# Substitutions in a minibinder against YncA

The binder covers a stretch of helices and loops on the bacterial N-acyltransferase YncA, where acidic side chains and a few hydrophobic ones lie alongside an arginine-rich loop. All structures and outcomes here are computed predictions, with no experimental confirmation.

Target sequence: MKIRPAEVSDLDEITVIYNEAILTTTATFDLEPQTREERLEWFESHDERFPILVTEVEGHVAGWASLSRWRLRRAYDRTAETSFYVKEEYRGQGIGRQLKQAIIEEARRLGFHTLIAGVAQGSEASLHLNESFGFEVVGTFKEVGNKFGKMLDVTYLQKMLD

Starting minibinder, 93 residues: HKLTPAQEDALQAILAELKELERRLYKVVRRVNRPFTDAIARVLDDAGDDEDSPEVKQQVAELKRDRAAAKAPYDPPGAEIYQAIKEVERLLR

Folding the sequences together gives this model.
């Protein structure tokens, strides 16, 4: 297993993983599978300040994590939102924990003050993982997402880095 | 009849070079996009409470259009490199 910055050549595999999450989980509230062109636009919006990391297993992308700008105004420049996704066949092997650790370490190196994570109802493993890294629940928006015919809560957690 | 080991090695080397070229292209695209992305952030920052006004929305839309225009010369070579990668991957199957 190897964690490294994402390259554009990873994008097809990143898209497959994200589309798996769209279709089979509540980890994202995107409802329609994305094309490579849509993910390319997303990829282009990231840079050294807001990176994407991948976990590589035997030459394939097994998971990815990102830092995204939380709000566009410059007052928020030291706050990032974290996301991570693990391909279903690789879940339960500690990849999510490794990605979370790596993205937090990268955020600290980049000088971020705080990280935000949103966790949809039904994602207990993600909730527990975030708490194990010192994220604390800020609050829960009740029934704000509609997916699979259900209204779902979203819990926001926050970690202070410095 | 399948690829010889030498043919497979040559195709793998070509694939690596194509992926490196793709990587360098999109590093340039990110650099081209950055001034426009920064300008959009500044417009929103300067607008404050008025960021949803029609005037600010139009200014942001114009910057997004300019960003797309600045990126546009890189779209044909990006697509060409991607298709070359897919063809080499097909030959390696």
């Amino acid at each position: 297993m190897k964690i490294r910055p994402a390259e554009v050549s990873d994008l097809d595999e990143i898209t497959v993983i994200y589309n798996e999450a769209i279709l089979t989980t509540t980890a994202t509230f995107d409802l329609e599978p994305q094309t490579r062109e849509e993910r390319l636009e997303w990829f282009e919006s990231h840079d050294e300040r807001f990176p994407i990391l991948v976990t590589e297993v035997e030459g394939h992308v097994a998971g990815w994590a990102s830092l995204s700008r939380w709000r566009l105004r410059r007052a928020y420049d030291r706050t990032a939102e974290t996301s991570f996704y693990v391909k279903e066949e690789y879940r339960g092997q500690g990849i999510g924990r490794q990605l979370k650790q790596a993205i937090i370490e990268e955020a600290r190196r980049l000088g971020f003050h705080t990280l935000i994570a949103g966790v949809a109802q039904g994602s207990e493993a993600s909730l527990h993982l975030n708490e194990s890294f010192g994220f604390e629940v800020v609050g829960t928006f009740k029934e704000v997402g509609n997916k699979f015919g259900k209204m779902l809560d979203v819990t926001y957690l926050q970690k202070m880095l410095d | 009849h399948k690829l010889t080991p030498a043919q497979e090695d040559a195709l793998q080397a070509i694939l690596a070079e194509l992926k490196e070229l793709e990587r360098r292209l999109y590093k340039v695209v990110r650099r081209v996009n950055r001034p426009f992305t920064d300008a959009i952030a500044r417009v929103l920052d300067d607008a404050g409470d008025d960021e949803d006004s029609p005037e600010v929305k139009q200014q942001v839309a114009e910057l997004k259009r300019d960003r797309a225009a600045a990126k546009a010369p890189y779209d044909p070579p990006g697509a060409e490199i991607y298709q070359a990668i897919k063809e080499v991957e097909r030959l390696l199957r």

Each variant is made from the working design, the best so far, and compared with it. Substitutions are always in the binder.

## P to K at position 5, N to H at position 33

Problem: How is this pair expected to affect binding?

Solution: Binding is likely much impaired. Both sites lie in the binder's first helix, where P5 has no steady target contact and N33 only grazes target E44. The variant has no reliable pose, which these sparse contacts do not explain.

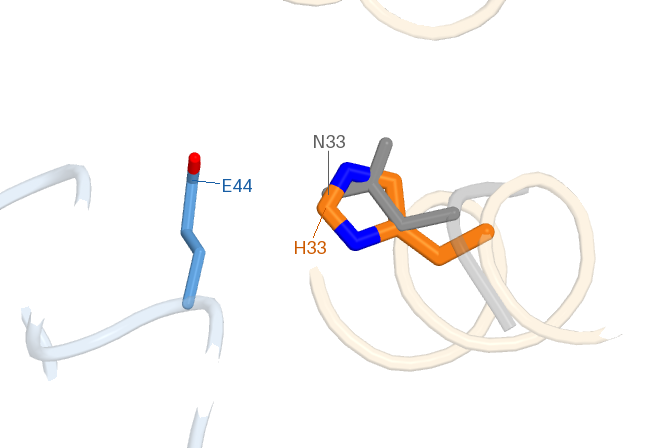
N to H at position 33 beside target E44, with the old side chain gray, the new one orange and target residues blue. The close-ups each come from a single predicted structure, whose polar contacts are dashed; the text follows the consensus of the predictions, so the two can differ.

## K to R at position 19, Y to A at 26, D to V at 45, Y to M at 82

Problem: Is this set favourable for binding?

Solution: No, it is predicted to be strongly unfavourable, and no dependable complex emerges. In the working design, K19 rests on target S9, Y26 covers target V8 and L40, and D45 pairs with target R74. Binder Y82, in the second helix, hydrogen-bonds to target D12 and lies against target R36. Losing two aromatic rings and a salt bridge together may remove too much.

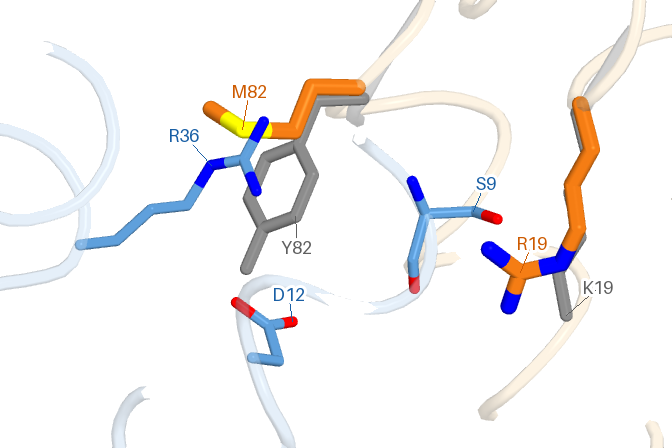
Y to M at 82 and K to R at 19, laid onto the earlier pose near target S9, D12 and R36.

## Y to I at position 26, R to N at 30, E to W at 51, Y to D at 82

Problem: Do these substitutions raise binding?

Solution: They do not; predicted binding falls sharply and the placement becomes uncertain. Binder R30 normally hydrogen-bonds to the backbone of target F43 and H46, a reach asparagine may lack. Tryptophan cannot keep the salt bridge from binder loop residue E51 to target R73, and both interface tyrosines go too, so blame cannot be assigned.

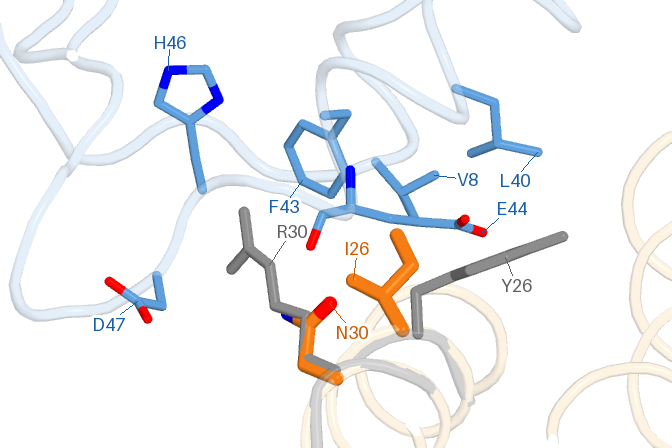
Y to I at 26 and R to N at 30, laid onto the earlier pose near target V8, L40, F43 and H46.

## R to A at position 30, D to E at 45, K to G at 71

Problem: Would this variant bind better or worse than the working design?

Solution: Much worse, by prediction, with no credible pose. Glutamate keeps the charge that binder D45 offers target R74, but alanine cannot make R30's hydrogen bonds. Glycine removes the salt bridge from binder K71 to target E44 and may loosen the second helix.

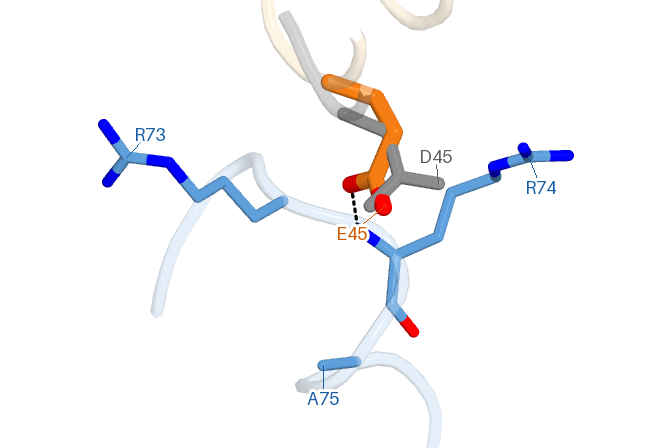
D to E at 45 beside target R73, R74 and A75.

## E to R at position 22, R to N at 23

Problem: What binding outcome is expected from this pair?

Solution: A large impairment is likely. Binder E22 touches target V8 and pairs with target R36, while binder R23 rests on target E7. The new pose is unresolved, but an arginine facing R36 could turn attraction into repulsion.

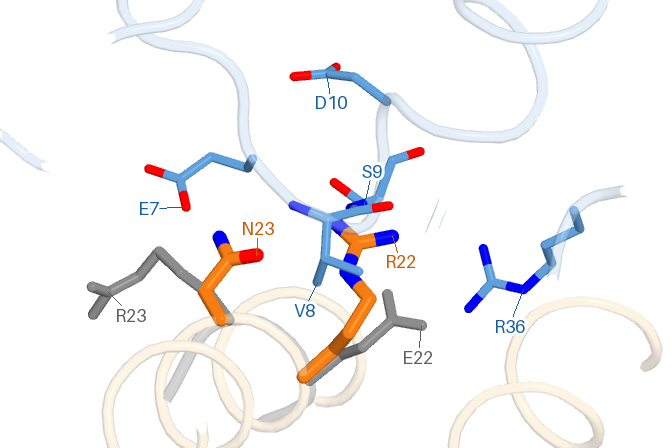
E to R at 22 and R to N at 23, laid onto the earlier pose near target E7, V8 and R36.

## E to Q at position 22, D to S at 75

Problem: Are these changes favourable for binding?

Solution: Yes, they are predicted to be favourable, and this variant becomes the working design. Binder Q22 still touches target V8 but loses the salt bridge to target R36. Position 75, in the second helix, has no steady contact before or after. Elsewhere, binder R30, D38 and I40 gain contacts with target E44, R69 and L72, respectively. A small shift in seating may explain the gain, though neither substitution is isolated.

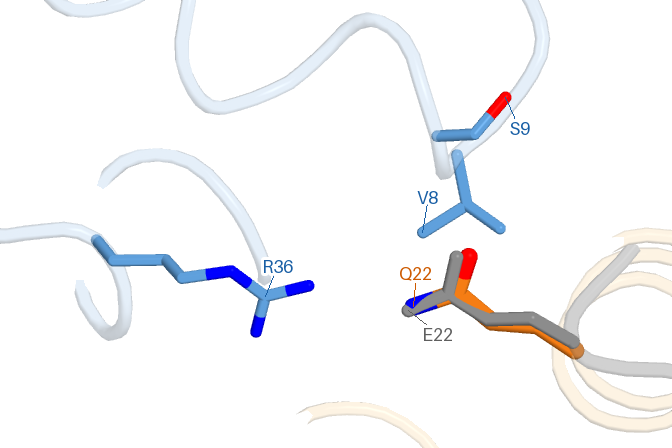
E to Q at 22 beside target V8, S9 and R36.

## R to I at position 42, L to F at 44, D to P at 45, K to G at 71

Problem: Does this combination strengthen binding?

Solution: No, it greatly lowers predicted binding and leaves no trustworthy pose. Isoleucine removes binder R42's like charge near target R74, but phenylalanine may crowd target L72, where binder L44 sits. Proline replaces D45, which hydrogen-bonds to target R74's backbone, and could distort the first helix. The bridge from binder K71 to target E44 also goes.

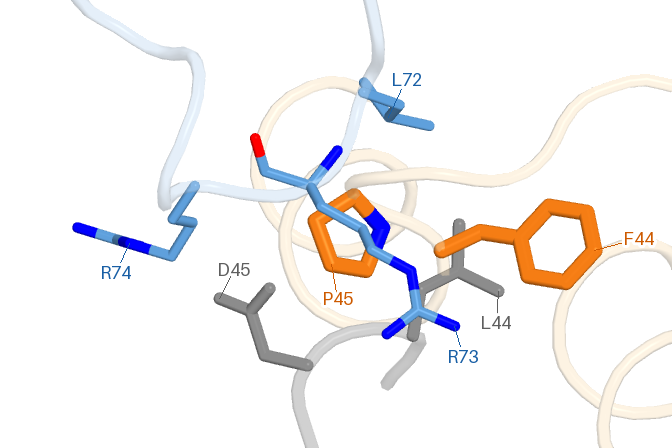
D to P at 45 and L to F at 44, laid onto the earlier pose near target L72, R73 and R74.

## Q to K at position 22, V to F at 29, Y to K at 82, K to P at 86

Problem: Would this variant bind more or less tightly?

Solution: Far less tightly, in the prediction, and its position is unsettled. Both new lysines could be repelled by target R36, and phenylalanine adds bulk where binder V29 meets target E44. Target D12 loses both its partners, binder Y82 and K86, while proline may disrupt the second helix.

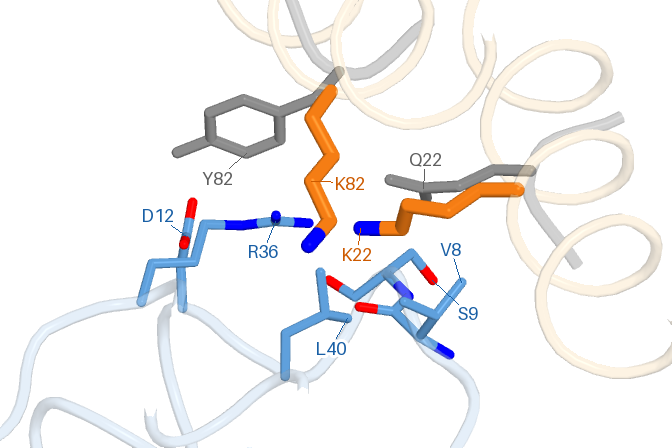
Q to K at 22 and Y to K at 82, laid onto the earlier pose near target V8, D12 and R36.

## Q to E at position 22, N to H at 33, R to Y at 42, S to N at 75

Problem: How is binding expected to compare with the working design?

Solution: It is likely improved, and all four substitutions carry forward. Binder E22 regains its bridge to target R36, and H33 settles against target E44 and S45, which asparagine only brushed. Binder Y42 lies against target R74, replacing a like charge, while N75 makes no steady contact. The credit is shared, but histidine at 33, also present in the first variant, is evidently tolerated here.

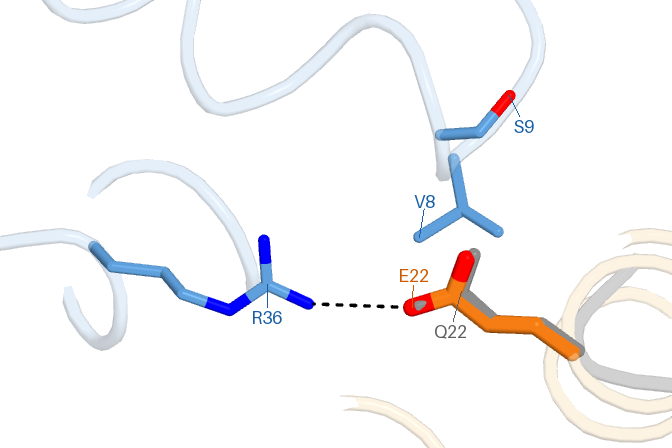
Q to E at 22 beside target V8, S9 and R36.

## H to G at position 1, E to Q at 22

Problem: Is this pair favourable for binding?

Solution: No, the prediction is strongly unfavourable, with no reliable placement. Binder H1, at the chain's tip, has no steady contact, so suspicion falls on the lost bridge to target R36. Yet the same glutamine appeared in an improved variant, so its effect may depend on the surrounding sequence.

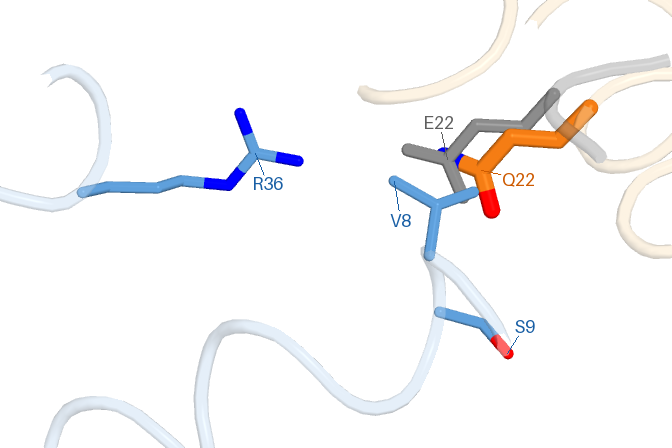
E to Q at 22 near target V8, S9 and R36.

## E to Q at position 62, Y to F at 74

Problem: Do these substitutions raise binding?

Solution: They do not; predicted binding is about level, and the working design stays. Neither second-helix position holds a steady target contact before or after, which probably explains why dropping a charge and a hydroxyl matters little.

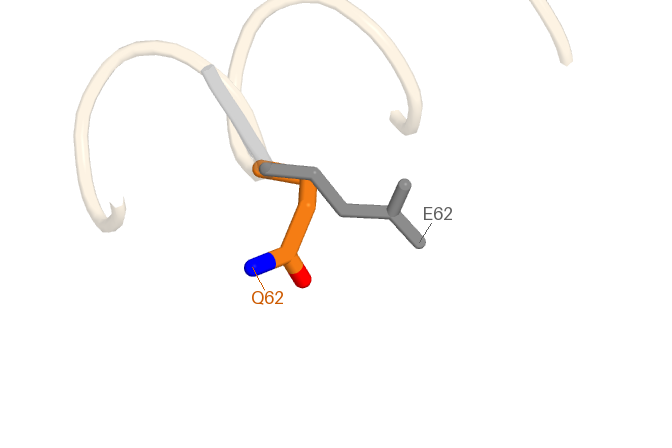
E to Q at 62, with no target residue close enough to draw.

## D to W at position 45, E to S at 51

Problem: Would this variant bind better or worse?

Solution: It is predicted to bind much worse. Binder D45 offers target R74 a salt bridge, close packing and a hydrogen bond to its backbone, whereas tryptophan only skims target R73 to A75. Binder S51 hydrogen-bonds to target R73 in place of a salt bridge, and binder K71 loses a bridge to target E41. The arginine loop seems poorly served by this combination of bulk and lost charge.

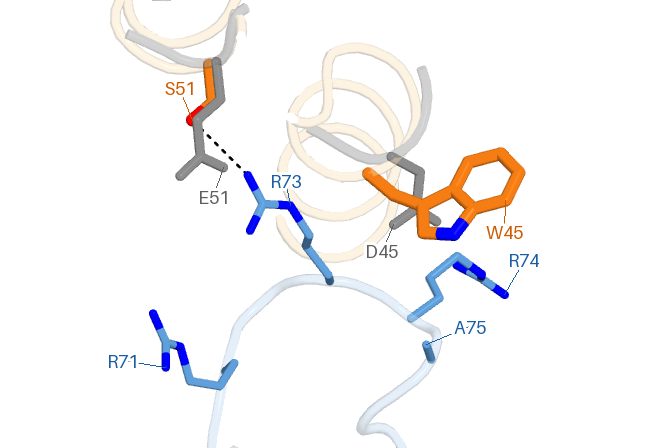
D to W at 45 and E to S at 51 beside target R71, R73, R74 and A75.

## Y to E at position 42, D to N at 45, R to M at 67

Problem: What is the expected effect on binding?

Solution: Binding is likely improved, and this becomes the working design. Binder E42 keeps the contact with target R74 and adds a salt bridge. Binder N45 gives up its own bridge but stays against R74 and hydrogen-bonds to target A75's backbone. Binder A41 gains contact with target R73 and a backbone-to-backbone hydrogen bond with R74. Position 67, in the second helix, only grazes target E41 either way. Moving the acid one helical turn may let the loop sit closer.

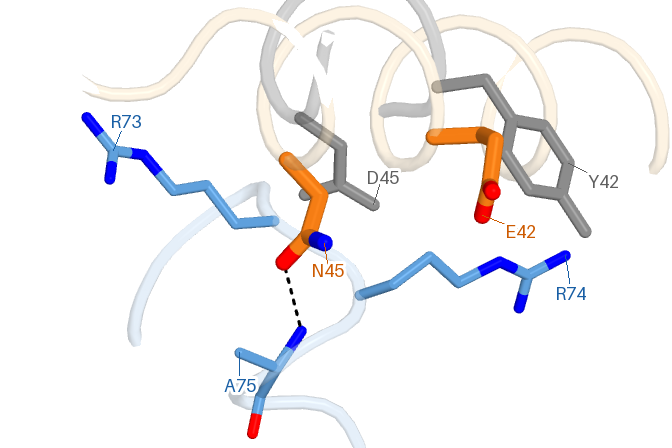
D to N at 45 and Y to E at 42 beside target R73, R74 and A75.

## Q to E at position 7, E to Q at 22, K to N at 86

Problem: Is this trio favourable for binding?

Solution: No, it is computed to be highly unfavourable, and no convincing pose forms. Binder Q7, in the first helix, has no steady contact. The other substitutions remove salt bridges to target R36 and D12, plausibly weakening that end of the interface.

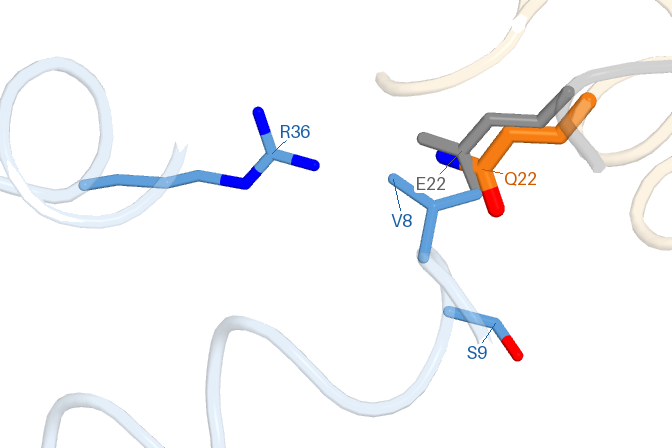
E to Q at 22 next to target V8, S9 and R36.

## E to N at position 22, R to Y at 30, N to D at 45

Problem: Does this set raise binding?

Solution: It does not; predicted binding drops steeply and the pose is uncertain. Asparagine forfeits the bridge to target R36, and tyrosine is unlikely to reproduce binder R30's hydrogen bonds to the backbone of target F43 and H46. Aspartate at 45 served in earlier working designs, though it now sits near another acid, binder E42.

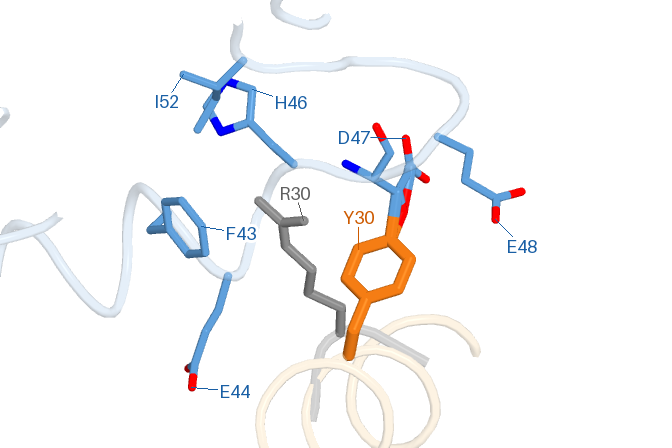
R to Y at 30 beside target F43, E44, H46 and D47.

## What the predictions favor on YncA

The best design overall carries H33, E42, N45, M67 and N75 in place of the starting residues. It is predicted to bind far better than the start, with a confidently modelled interface.

Final sequence: HKLTPAQEDALQAILAELKELERRLYKVVRRVHRPFTDAIAEVLNDAGDDEDSPEVKQQVAELKRDMAAAKAPYNPPGAEIYQAIKEVERLLR

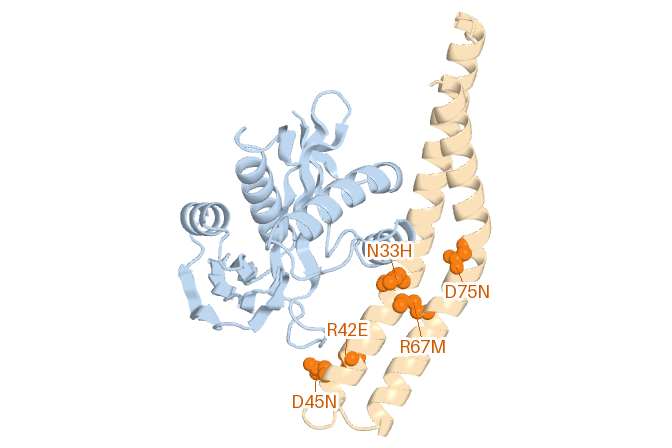
The final complex, with the target pale blue, the binder pale orange and side chains that differ from the start as orange spheres.

Because substitutions always come in groups, preferences at single positions are inferences. At the target's arginine loop, the predictions favor binder acids at 38, 42 and 51, facing target R69, R74 and R73. They also favor a compact polar residue at 45, and aliphatic I40, A41 and L44 against target L72.

Along the target's helices, they favor binder Y26 over target V8 and L40, R30 reaching the backbone of target F43 and H46, and H33 against target E44 and S45. Binder R34 and K71 supply positive charge for target D47, E41 and E44, while binder Y82 and K86 hold target D12. Glutamate at 22 suits target R36, although glutamine works in one setting.

The predictions argue against combinations that put positive charge near the target's arginines, tryptophan at 45, or proline or glycine in the binder's contacting helices, and against those that remove R30 or either interface tyrosine.